The target is the transposase IS30-like HTH domain-containing protein from Thermoproteota.

Target sequence: MPSVEECLEIVEKLYSQGIPVKEIAKHCGNSMSTVYKALDRLEAMGRIRRRKGRYRRHRRLSDEELAQIRELYLSGASVYEIAKRLDRPESTIYYALKRLGLK

Starting minibinder: SPGFSPEEKADLRSALENMADLKRETNSAADIEAYVNEFIAQNPKYARVLREFMRRLLAIDFDEIDALYEEFADAIQ

This is the structural model for those sequences.
């Protein structure tokens, strides 16, 4: 198994080209853990920036949205109704309610 | 969270970030599992936290990843 140190150069090169981590791992003993440790080290050195990934990040719930979720749920609204009102996926509402201690 | 040093908390946060990244990049349960299992094999003390994060991560959609990460990152603190 190559060490993290042995992988830094190839990881930096392939990652900067947009190659997926799973494919980079084939050059580092088929270990995604080694690749991520290399990426962590390269990022700490300022030699790379982490990319957003193929599935783009959605906006986070604001504090106002969390308060609205709490209020609507306590008023008897369903997860579906809250999701529709806030234009958010039902799964987002479900996990927000768990964070709020209401589910 | 009690029981982890500042260095161990940083390790956990890094592992959580990498798992979230892998979800965004591949959305593959097998790939996330492989990463977690390999990481835990080297650091068994993190097994409970990382397996629970993995279980939750695999059950959510992409717009919920940041919220889940922050929940676990806050709990580690």

All structures and binding effects described here are computed predictions rather than measurements.

Step 1 makes two swaps, E25F and T26L, in the starting binder, our first reference. E25, on helix 1, hydrogen-bonds to the backbone of target V21 and forms a salt bridge with R51, while loop residue T26 grazes target R54 and Y55. Applied to the reference, the pair is predicted to disfavor binding and is dropped. No reliable bound arrangement emerges. Phenylalanine can make neither of the glutamate's polar bonds, a plausible cause, although T26L may contribute.

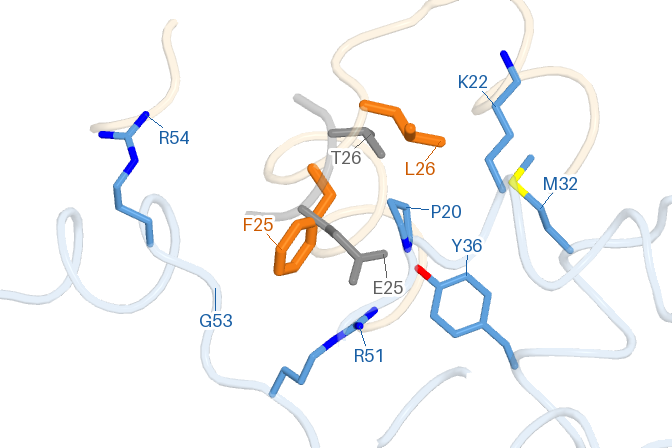
E25F and T26L, with old side chains gray, new ones orange, and target residues, including R51 and R54, blue. These views use one predicted model apiece and draw its polar contacts as dashes; the text counts only contacts that most of the models share.

Step 2 is R24E, on helix 1, where the arginine's backbone hydrogen-bonds to that of target R54 and Y55. This binder should bind more avidly and becomes the reference. It shifts position, and E24 lies against target G53 and Y55 while bonding to the R54 backbone. That target loop is rich in arginine, so a negative charge probably suits it better.

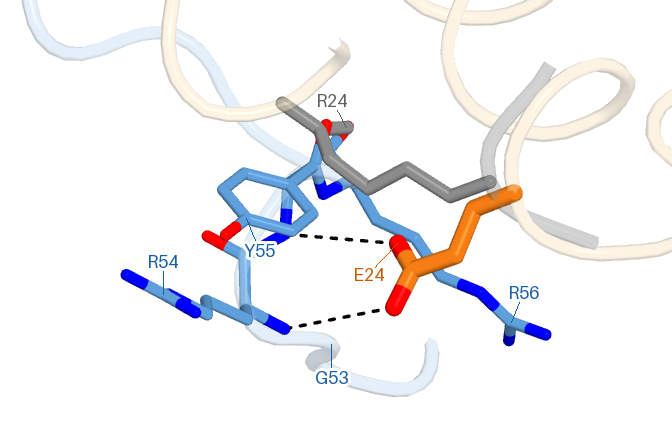
R24E beside target G53, R54, Y55 and R56.

Step 3 combines L22R and Q77K. L22, on helix 1, rests against target M32 and Y36, and the terminal Q77 against target R60. One would expect this variant to bind far more weakly, so the reference stays. The binder cannot be placed with confidence. A charge in a hydrophobic contact is the likely problem, but neither swap is tested alone.

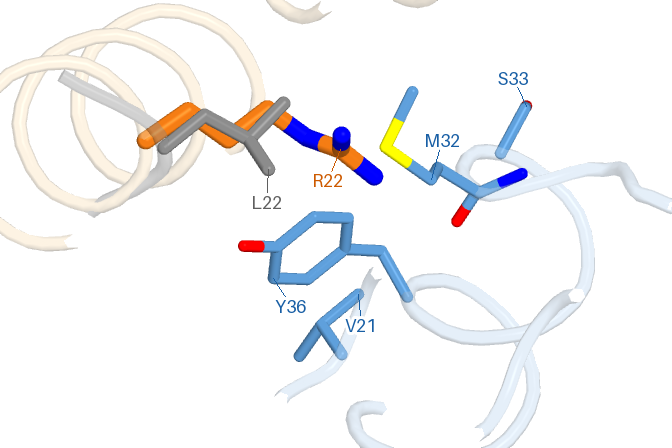
L22R among target V21, M32, S33 and Y36.

Step 4, E24A, trims the glutamate that meets target G53, R54 and Y55. Carrying it, the binder forms a weaker predicted interaction, and E24 is retained. Alanine makes no lasting contact, which suggests that glutamate contributes something beyond the removal of arginine.

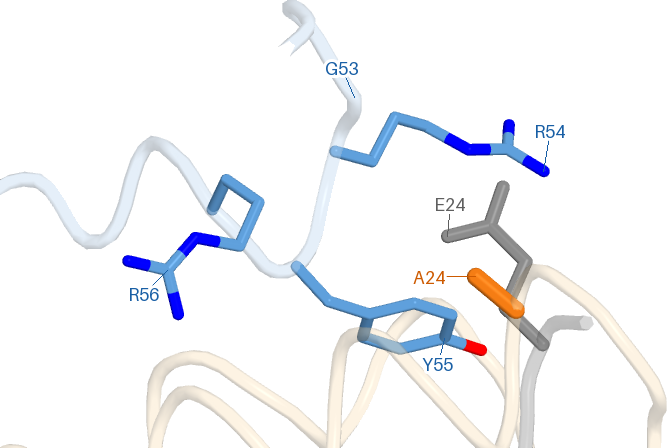
E24A next to the target loop from G53 to R56.

Step 5 is D31P, on helix 2. D31 touches target K22 and M32 and pairs its charge with K22. With this swap, predicted affinity falls steeply, so D31 stays. No dependable complex is found. Proline removes the charge and lacks the amide hydrogen used in helical bonding, and either could matter.

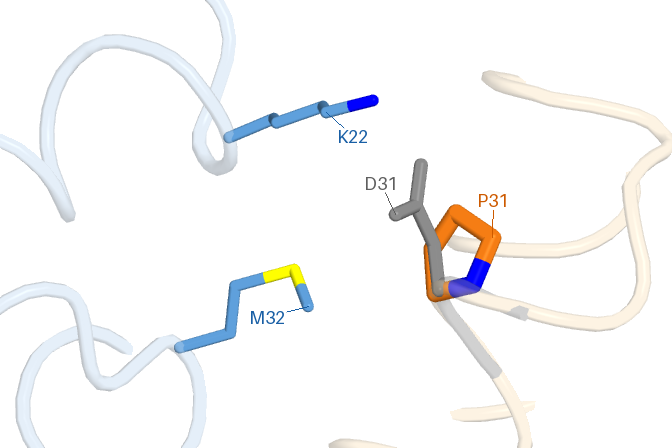
D31P with target K22 and M32.

Step 6 pairs N18I with E70L. N18, on helix 1, leans on target Y36 and hydrogen-bonds to R50. E70, on helix 4, touches target L61, bonds to its backbone and forms a salt bridge with R99. The prediction: probably a much worse binder, and it is set aside. Its placement is uncertain. Both swaps trade polar bonding groups for hydrocarbon, so either may be responsible.

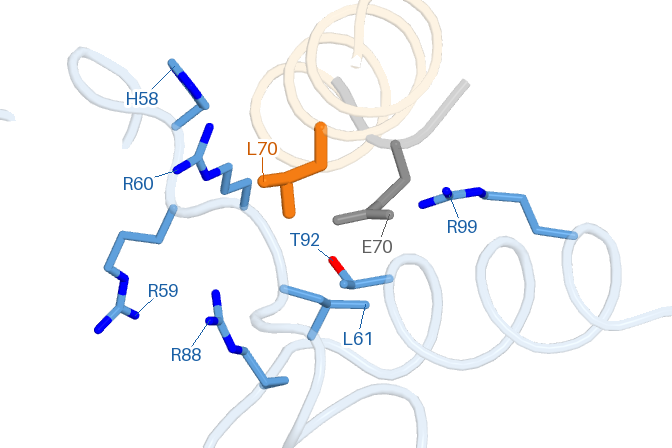
E70L near target R60, L61 and R99.

Step 7 brings E24Q and E38D. E24 engages target G53, R54 and Y55, while E38, on helix 2, hydrogen-bonds to target S31 and sits against S31 and S33. Applied to the reference, these swaps are computed to disfavor binding and are not kept. The binder moves: Q24 bonds to the backbone of target R54 and Y55, and D38 leaves the serines for a salt bridge with target K37. Lost charge at 24 or shorter reach at 38 may outweigh those bonds.

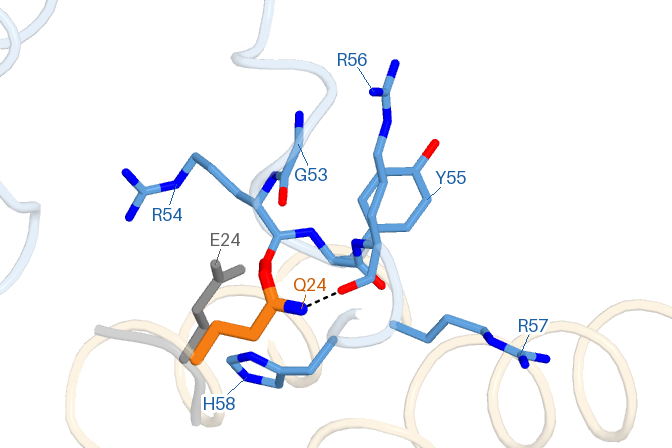
E24Q along the target loop from G53 to H58.

Step 8, E38K, reverses the charge of the residue facing target S31 and S33. This binder should bind far less avidly, and the reference stands. No trustworthy binding geometry results. Target S31 lies just before a helix begins, where exposed backbone amides generally welcome a negative group, so lysine is probably a poor match.

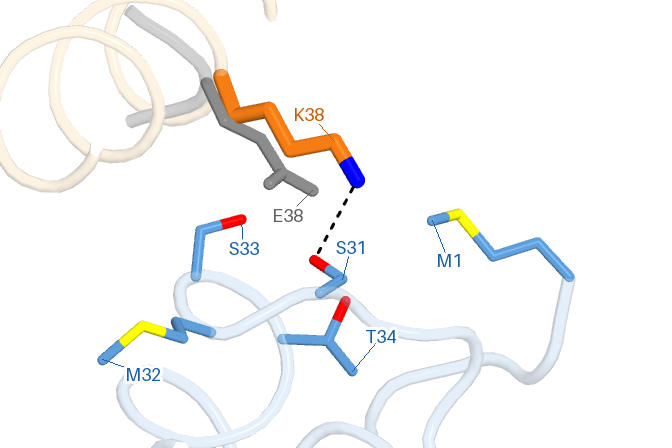
E38K by target S31, M32, S33 and T34.

Step 9 introduces E17D and Q42E. E17, on helix 1, only brushes target R56, and Q42, on helix 2, hydrogen-bonds to target K37. One would expect this variant to bind more tightly, and both swaps join R24E in the reference. D17 lightly touches target R56 and R59, while E42 now forms a salt bridge with K37. That charge pair is an appealing explanation, though its effect is not isolated.

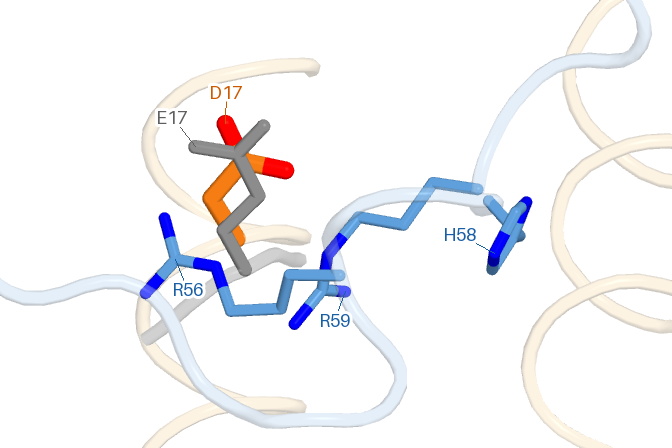
E17D near target R56, H58 and R59.

Step 10 tries E24L and E38T, replacing the glutamates at the target's G53 to Y55 loop and its S31 and S33 patch. Carrying both, the binder forms a much weaker modelled interaction, and neither is kept. L24 touches only target Y55, while T38 meets target S31 and bonds to the S33 backbone. The binder shifts, and its N18 and D21 lose hydrogen bonds to target R50 and Y36, so the damage may spread beyond the swapped sites.

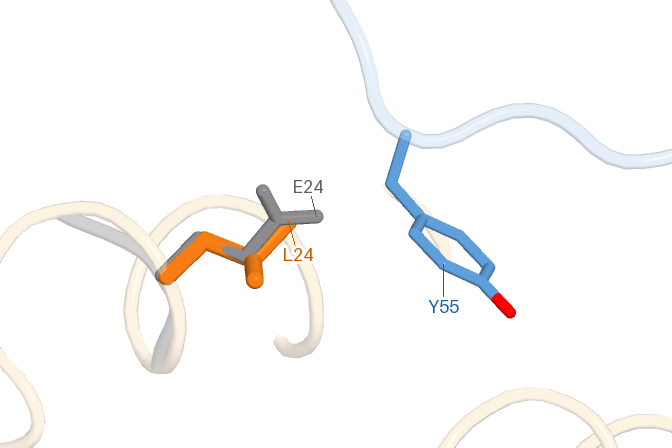
E24L with target Y55.

Step 11 couples E24L with D66Y. E24 bonds to the target R54 backbone, and D66, on helix 4, contacts target H58 and R59 and forms a salt bridge with R88. Predicted affinity drops sharply, leaving the reference unchanged. L24 lies against target G53 and Y55, and Y66 against target Y55, R60 and L61. This packing apparently cannot replace the lost hydrogen bond and charges.

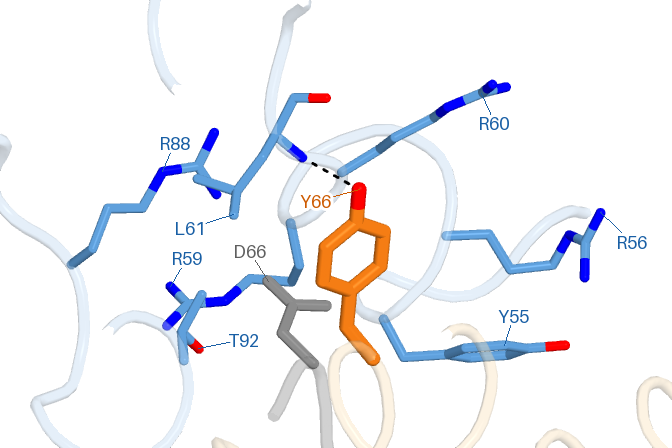
D66Y among target Y55, R60, L61 and R88.

Step 12 is R56K, on binder helix 3, where the arginine just reaches target Y95. The prediction: probably a neutral change, so it is not carried forward. Lysine finds no consistent partner, and some helix 4 contacts rearrange. A peripheral site plausibly tolerates a swap that preserves charge.

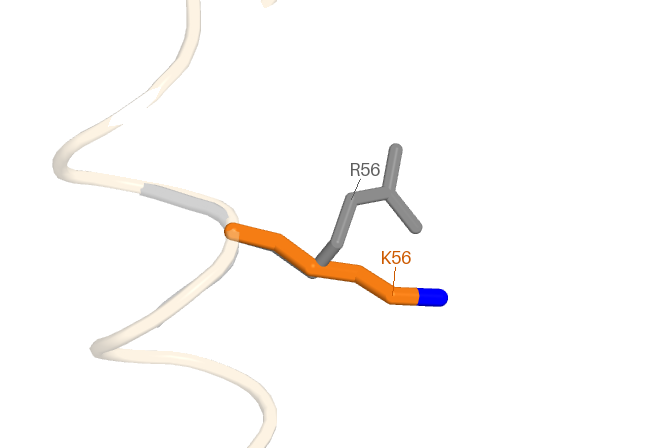
Binder swap R56K, with no target residue close enough to draw.

Step 13, E24R, restores arginine where glutamate contacts target G53, R54 and Y55. Applied to the reference, it is predicted to disfavor binding strongly, and E24 remains. R24 holds no stable contact, the binder shifts, and its D66 loses the salt bridge to target R88. Repulsion from the positive loop would fit both this result and step 2.

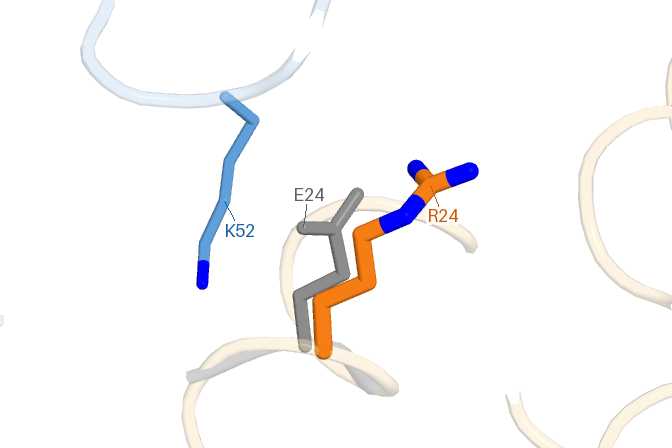
E24R with target K52.

Step 14 makes Y35F and F39L on helix 2. Y35 rests on target S33 and Y36, whereas F39 has no persistent target contact. This binder should bind more avidly and becomes the reference. F35 now reaches target M32 as well, and L39 skims S33. Elsewhere, binder N18 regains a hydrogen bond to target D40, while binder D21 loses one to Y36. Removing the hydroxyl may suit this largely hydrophobic patch, but the credit belongs to the pair.

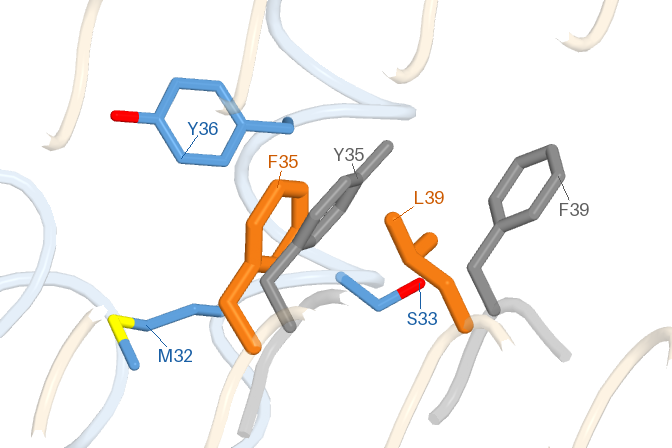
Y35F and F39L facing target M32, S33 and Y36.

Step 15 combines E38L and A67G. E38 now bonds to target S31 and the M32 backbone and touches S33, while A67, on helix 4, has no regular partner. One would expect far weaker binding, so the reference holds. The variant has no well-defined place on the target. Leucine cannot accept those hydrogen bonds, and glycine may also loosen its helix.

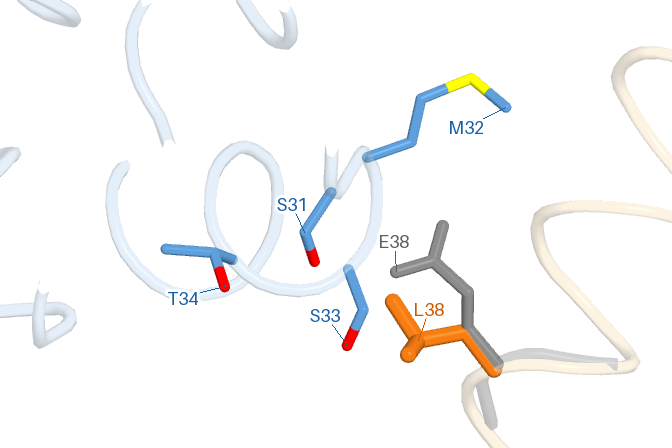
E38L beside target S31, M32, S33 and T34.

Step 16 is N18V. The asparagine lies against target Y36 and hydrogen-bonds to D40 and R50. Carrying valine, the binder forms a far weaker predicted interaction, and N18 stays. New contacts cannot be assigned reliably. As a lone swap, this implicates position 18 more directly than step 6: valine, like isoleucine, lacks polar side-chain groups, probably costing the bonds there.

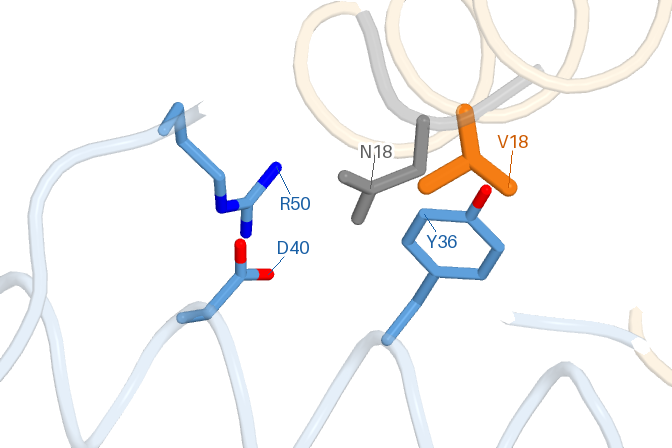
N18V with target Y36, D40 and R50.

Step 17 pairs F35R with D66S. F35 covers target M32, S33 and Y36, while D66 now only grazes target H58, R59 and R60. Computed affinity falls a long way, and both swaps are discarded. No convincing complex emerges. Putting a charge on the hydrophobic patch seems the likelier cause, though D66S cannot be excluded.

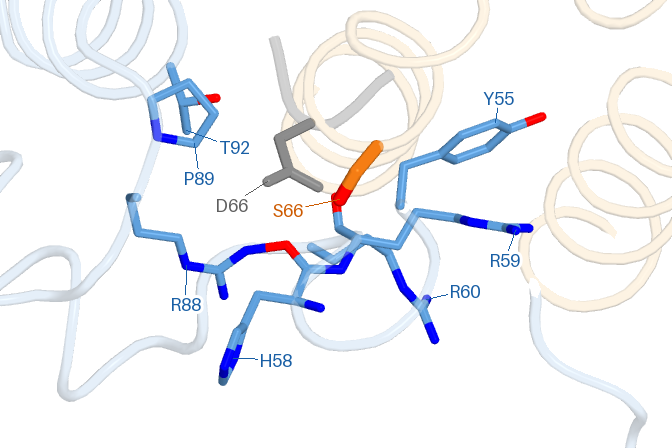
D66S near target H58, R59, R60 and R88.

The best design overall is that of step 14. It carries E17D, R24E, Y35F, F39L and Q42E and is predicted to bind far better than the start.

Its sequence: SPGFSPEEKADLRSALDNMADLKEETNSAADIEAFVNELIAENPKYARVLREFMRRLLAIDFDEIDALYEEFADAIQ

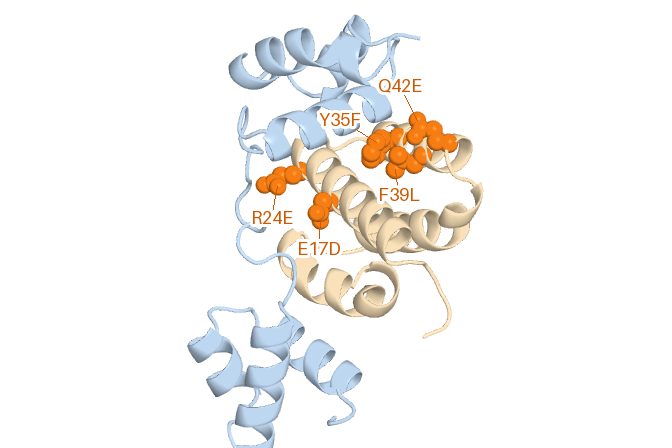
The whole final complex, with the target pale blue, the binder pale orange and side chains that differ from the start as orange spheres.

For this target, the predictions favor a small hydrophobic center surrounded by acidic and polar groups, mostly on binder helices 1 and 2. Nonpolar L22 and F35 cover target M32 and Y36, and beside them binder N18 supplies hydrogen bonds to target D40 and R50. Glutamate is preferred at binder position 24, against the target's G53 to Y55 loop, and at 38, against target S31 to S33. Further binder acids meet target bases: D21 with R50, R56 and R59, E25 with R51, D31 with K22, and E42 with K37. Binder F62 and I65 add packing against target Y55, though neither is varied.

The predictions argue against positive charge at binder positions 24 and 38, alanine at 24, valine at 18 and proline at 31. With less certainty, because the swaps come in pairs, they also discourage arginine at 22 or 35 and hydrophobic replacements for the glutamates at 24, 25 and 38.